The target is the archaeal TATA-box-binding protein, possibly a single domain of it.

Target sequence: MKRINFRIENIVASANLGMELDLYTLGKKLANVEYEPEQFPGAILKLRNPRASLLLFKNGKIICTGCRTEKEVRKAINQAVAILRKAQKK

Starting nanobody, numbered sequentially along the chain: QVQLQESGGGLVQAGGSLRLSCAASGNSSGIGFMGWYRQAPGKEREFVAGIFFRDEDYADSVKGRFTISRDNAKNTVYLQMNSLKPEDTAVYYCAARTLVTLKNYWGQGTQVTVSS

Backbone model:
């Protein structure tokens, strides 16, 4: 009896950064962040390596989508945290 | 393609209640965010309430009076509107955003009219 093969096509993961996010400022400072509050209450950060989209909410919750492995999810979240912390420094 | 259909709007006296529903159909299995916006005559469309996974978010003007909920099996979102005020009069639009493609979809709107 043969084993059923499968492939993970997308992983959606959530995380809490433990800090508030200024979505307006992030959208203004960062070319890869889209913030259109009349369309969606969060902002969208797009990454290329790994290819991922992160939904950012004011309360510091984020949603990572588009990754196919847990390693990619961790890499994407770590990159996002670094970008966001740098952008929010005064 | 996703289709959103609102229902439950109508005319109600100040202090009353209404419950709006929005059902998603078509290729709707990938919807992550669902929520409500409203637009009063002569004003810009504004966010009312939204739900994403277990997280709810509300505009300050409706906190404590409106409650959003979602039935994931039906891809349907509900807005319970209590203690309605004339200022809540608007066309209420359902909105959804998909998780992977990140596309926005809008319903056609349902009129809510609160008389004094």

All structures and outcomes below are computational predictions, untested by experiment.

Benchmarked against the starting template, the variant combining p.Asp55Tyr, p.Arg97Trp, p.Leu102Asp and p.Asn104Ser ranks about equally for predicted binding. In CDR2, Tyr55 trades a salt bridge with target Lys61 for packing against target Phe57, Lys61 and Ile63. In CDR3, Trp97 adds a hydrogen bond to the target Gln39 backbone, while positions 102 and 104 lose their contacts. Gains and losses may cancel, and the template stands.

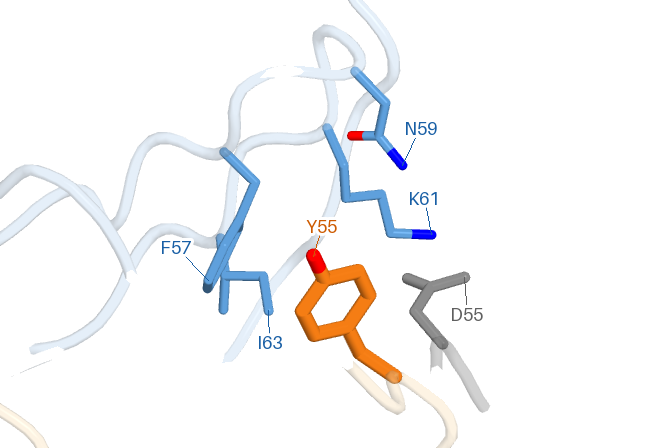
The p.Asp55Tyr site near target Phe57, Lys61 and Ile63, with the old side chain gray, the new one orange and target residues blue. Here and below, any dashes link polar atoms that lie close in one sampled model; the text follows the consensus of the predictions, so the two can differ.

For the binder in complex with the target, p.Leu102Tyr is predicted to be affinity-reducing. Leu102 packs against target strand residues Ile44 and Leu55. Tyrosine keeps both, reaches target Ser53 and hydrogen-bonds to target Thr65, but binder Leu99 loses its backbone hydrogen bond to that threonine. The larger ring may displace the loop.

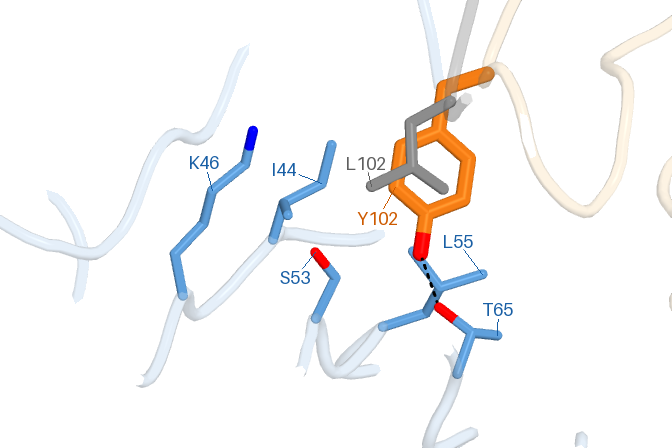
The p.Leu102Tyr site with target Ile44, Ser53, Leu55 and Thr65.

Introducing p.Phe52Asn, p.Asp55Glu, p.Val100Ala and p.Leu102Tyr sharply lowers predicted affinity. The complex cannot be modelled reliably, so the new contacts are unknown. Template Phe52 covers target Phe40, Leu55, Phe57 and Ile63, a greasy patch that probably suits polar asparagine poorly, although no single mutation can be blamed.

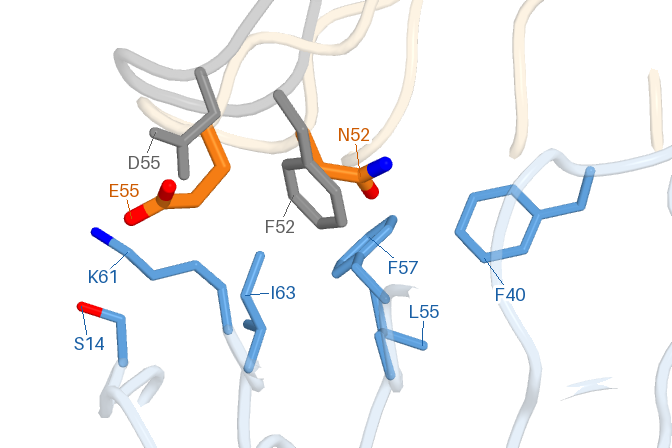
The p.Phe52Asn and p.Asp55Glu sites with target Phe40, Leu55, Phe57, Lys61 and Ile63.

Against the template, the p.Phe53Tyr and p.Arg97Ile variant ranks lower for predicted binding. Phe53 in CDR2 rests on target Val12 and Ile63, whereas Tyr53 only grazes the valine. Ile97, like arginine, packs against target Phe40. Either a hydroxyl beside nonpolar surface or the loss of a long, charged side chain could be responsible.

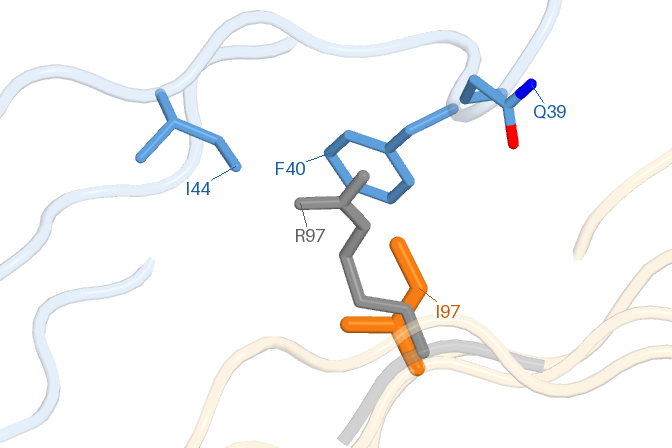
The p.Arg97Ile site with target Gln39, Phe40 and Ile44.

In the modelled complex, p.Phe33Met with p.Val100Tyr is an affinity-reducing change. Phe33 in CDR1 lies against target Phe40 and Pro41, while methionine exchanges the proline contact for target Phe57. Tyr100 retains valine's contact with target Asn10. A flexible chain may fit the target's Phe40–Pro41 loop less well than a flat ring, but the two effects are not separated.

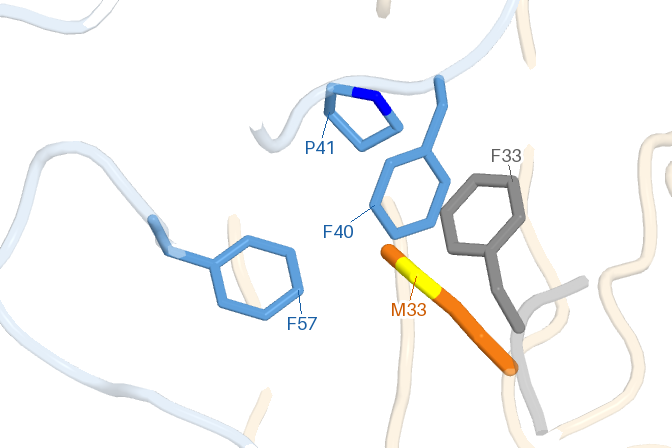
The p.Phe33Met site with target Phe40, Pro41 and Phe57.

Introducing p.Arg97Lys raises the binder's predicted affinity, and this variant becomes the template. Both side chains pack against target Phe40, and binder Asn104 loses its hydrogen bonds to target Gln39. The contacts do not explain the gain, though they suggest those bonds are dispensable.

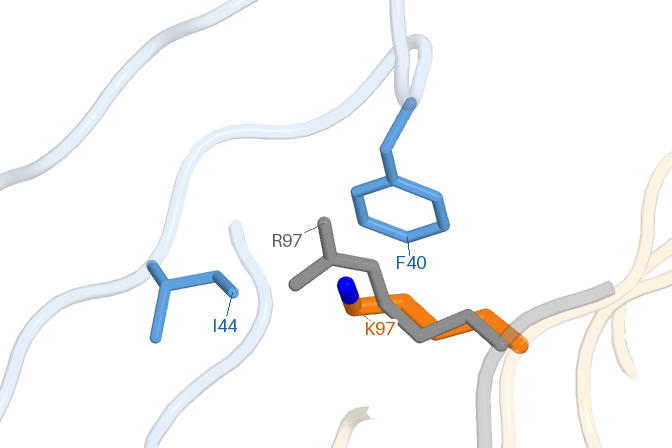
The p.Arg97Lys site with target Phe40 and Ile44.

Benchmarked against this template, the variant carrying p.Phe33Trp, p.Phe52Ile, p.Phe53Leu and p.Val100Phe ranks higher for predicted binding, and all four mutations are carried forward. Trp33 keeps target Phe40 and Pro41 and extends to Phe57. Ile52 preserves packing against target Phe57 and Ile63, while Leu53 makes lighter contact than phenylalanine. Phe100 settles against target Asn10, which valine only brushes in this template. Better-fitting hydrophobic shapes are a plausible cause, with the credit belonging to the set.

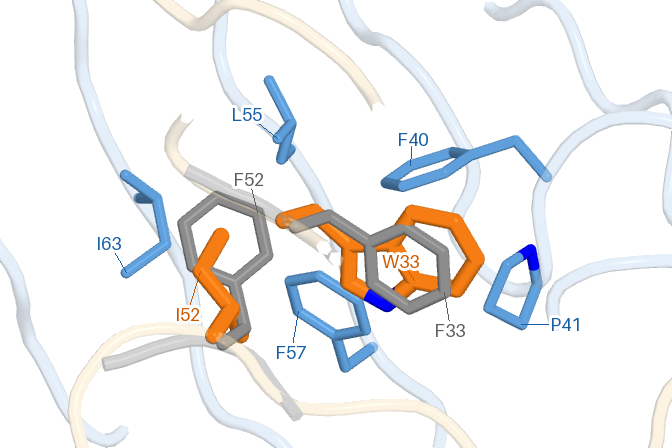
The p.Phe52Ile and p.Phe33Trp sites with target Phe40, Pro41, Phe57 and Ile63.

For the complex, p.Ser28Thr is predicted to be affinity-neutral and is not retained. Neither residue at this CDR1 position has a stable target contact. Elsewhere, binder Arg45 gains a hydrogen bond to the target Glu38 backbone, without evident benefit.

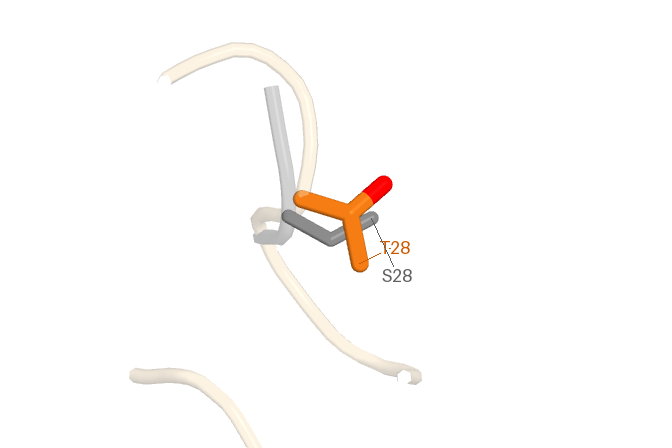
The p.Ser28Thr site, with no target residue close enough to draw.

Introducing p.Lys103Glu keeps predicted affinity about the same, leaving the template in place. Neither side chain at this CDR3 position engages the target, which probably explains why charge reversal is tolerated.

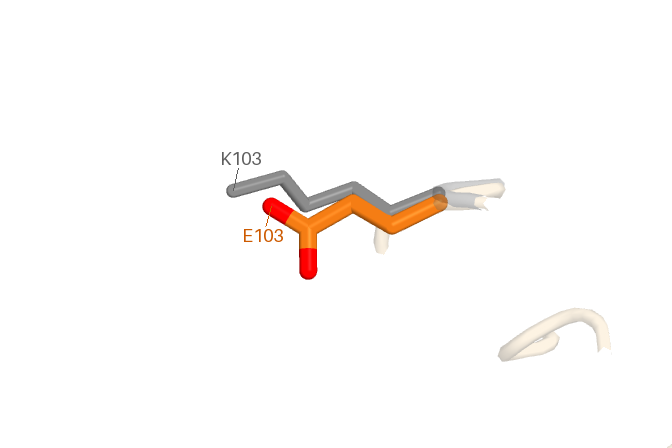
The p.Lys103Glu site, with no target residue nearby.

Relative to the template, the p.Glu56Pro and p.Thr98Asp variant ranks higher for predicted binding and replaces it. Neither position holds a target contact before or after, so the contacts offer no explanation. Proline restricts backbone motion and might stiffen CDR2, and Asp98 might influence the shape of CDR3, but both ideas are conjecture.

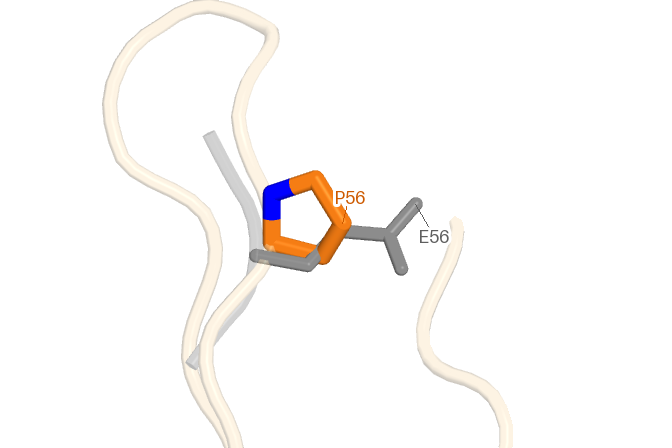
The p.Glu56Pro site, with no target residue in range.

In the bound model, p.Leu102Trp is an affinity-reducing change. Leucine now only skims target Ile44, Lys46, Ser53, Leu55 and Thr65, whereas tryptophan packs against Ile44, Ser53 and Leu55. As with tyrosine, however, binder Leu99 loses its backbone hydrogen bond to target Thr65, and binder Tyr37 loses contact with target Gln39. The repetition suggests that a large ring here disturbs the fit elsewhere.

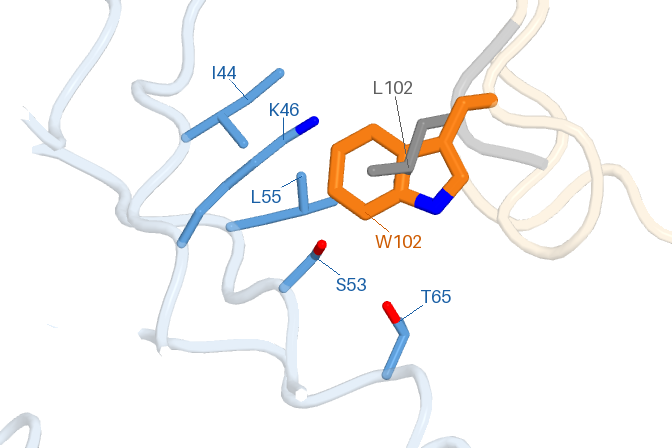
The p.Leu102Trp site with target Ile44, Lys46, Ser53, Leu55 and Thr65.

Introducing the reversions p.Trp33Phe and p.Lys97Arg lowers predicted affinity. Position 33 still packs against target Phe40 and Pro41, and position 97 against Phe40, so the contacts leave the decline unexplained. It agrees with the earlier preference for lysine, without establishing a separate contribution from tryptophan.

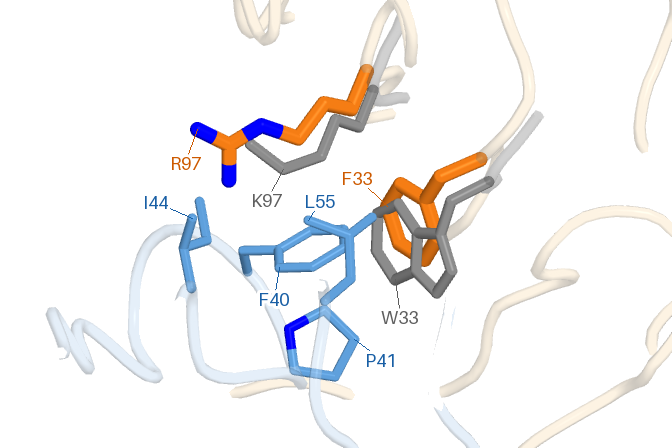
The p.Trp33Phe and p.Lys97Arg sites with target Phe40, Pro41, Ile44 and Leu55.

Benchmarked against the template, p.Phe100His ranks about equally for predicted binding and is not adopted. Histidine replaces packing against target Asn10 with a hydrogen bond to it. This polar loop residue seems to accept either interaction.

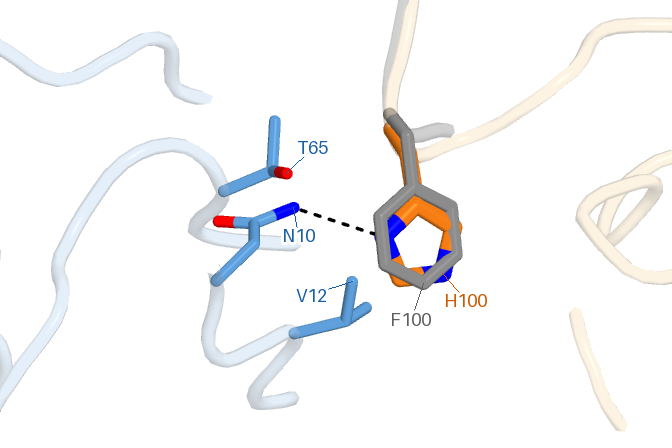
The p.Phe100His site with target Asn10, Val12 and Thr65.

For the modelled complex, p.Leu99Phe is affinity-neutral, and leucine stays. Phenylalanine preserves the packing against target Val12 and the backbone hydrogen bond to target Thr65, and also reaches target Leu55 and Ile63. Binder Asp55 meanwhile stops packing against target Lys61. There appears to be room for the ring, but no net reward.

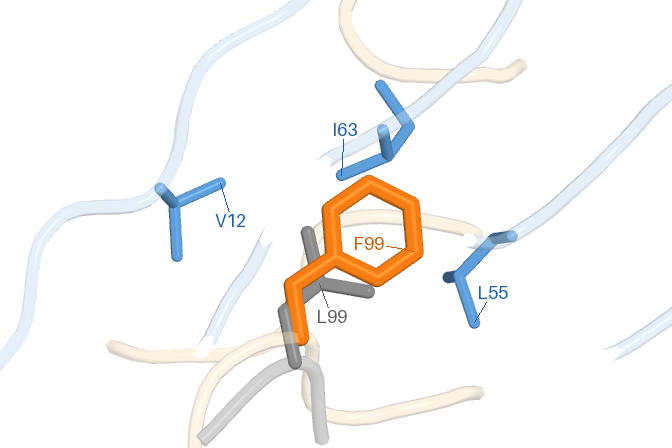
The p.Leu99Phe site with target Val12, Leu55 and Ile63.

Introducing p.Trp33Tyr, p.Ile52Phe, p.Leu99Ser and p.Phe100Tyr greatly lowers predicted affinity. Tyr33 and Tyr100 keep their predecessors' partners. Phe52 retains target Ile63 but gives up Phe57 and Lys61 for Val12. Ser99 keeps the backbone hydrogen bond to target Thr65 but loses leucine's packing against target Val12. Poorer hydrophobic coverage of the strands is a likely factor, though no mutation is isolated.

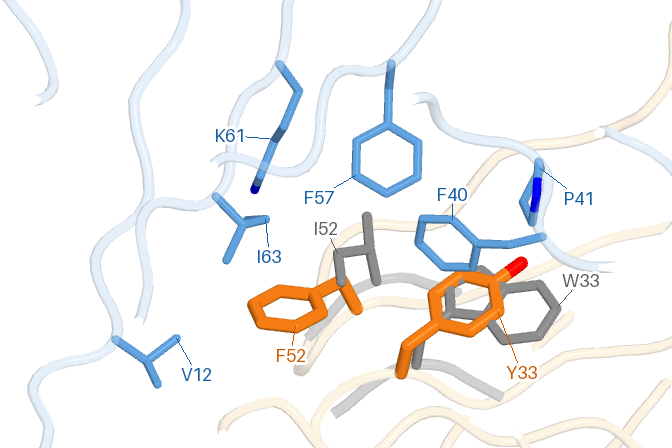
The p.Ile52Phe and p.Trp33Tyr sites with target Val12, Phe40, Pro41, Phe57 and Ile63.

Compared with the template, the p.Phe100Ser and p.Leu102Pro variant ranks far lower for predicted binding. Small Ser100 scarcely reaches target Asn10, and Pro102 loses leucine's light contacts with the strands. Since Asp102 also lacks contacts in an earlier, neutral combination, proline's backbone constraint or the missing ring at 100 may matter more than that loss.

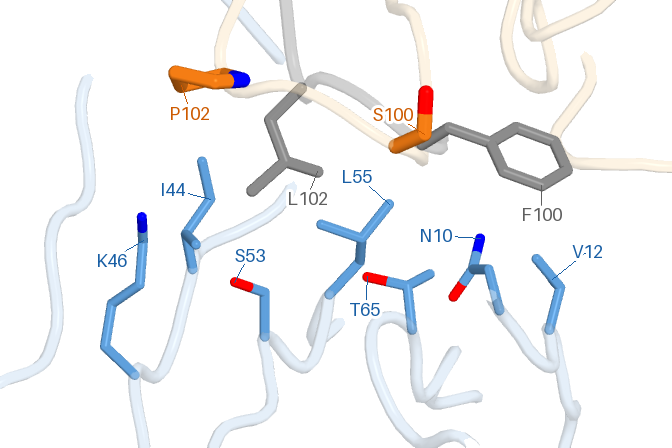
The p.Leu102Pro and p.Phe100Ser sites with target Asn10, Ile44, Leu55 and Thr65.

For the complex, p.Arg54Gly is predicted to be affinity-neutral, and the template stands. Neither residue at this CDR2 position maintains a target contact. Binder Tyr37 again loses its packing against target Gln39, suggesting that this loss alone does not explain the earlier declines.

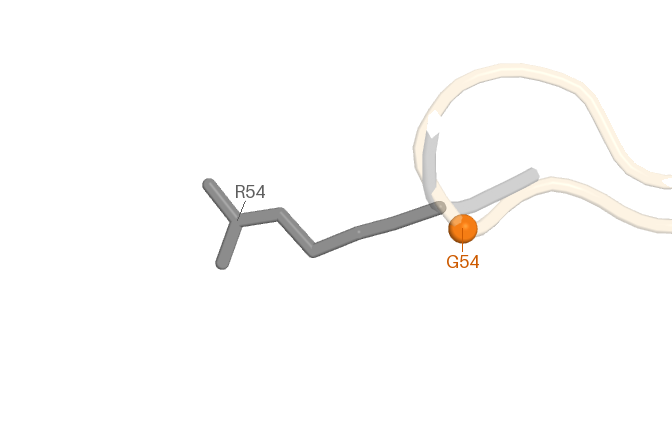
The p.Arg54Gly site, with no target residue close enough to show.

The best design carries p.Phe33Trp, p.Phe52Ile, p.Phe53Leu, p.Glu56Pro, p.Arg97Lys, p.Thr98Asp and p.Val100Phe. It ranks far above the starting nanobody for predicted binding, and its interface is modelled with confidence.

Final sequence: QVQLQESGGGLVQAGGSLRLSCAASGNSSGIGWMGWYRQAPGKEREFVAGIILRDPDYADSVKGRFTISRDNAKNTVYLQMNSLKPEDTAVYYCAAKDLFTLKNYWGQGTQVTVSS

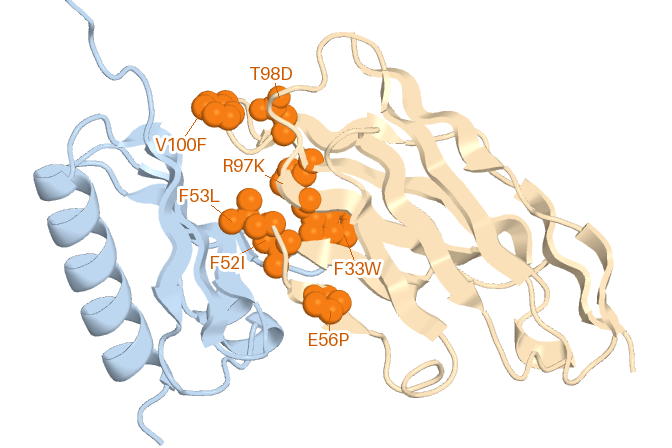
The final complex, with the target pale blue, the binder pale orange and side chains that differ from the start as orange spheres.

The predictions favor a binder that grips the target's Pro37–Pro41 loop and covers the neighboring hydrophobic strands. At the loop, they favor a ring at binder position 33, tryptophan in the best design, and lysine over arginine at 97. Framework Tyr37, Phe47 and Trp106, never varied here, complete this grip, with Tyr37 hydrogen-bonding to the target backbone at Pro37 and Phe40.

On the strands, the favored combination places aliphatic Ile52 and Leu53 over target Ile63, with Ile52 also covering Phe57 and Asp55 pairing with target Lys61. Binder position 99 suits leucine or phenylalanine, packed against target Val12 with its backbone bonded to target Thr65. Position 100 suits phenylalanine or histidine beside target Asn10. Pro56 and Asp98 are favored as a pair despite making no steady contact, while the changes tried at 28, 54 and 103 matter little.

The predictions disfavor large aromatics at binder position 102, where leucine is sufficient. Less certainly, because they occur only in combinations, they disfavor proline there and small polar residues at 52, 99 and 100.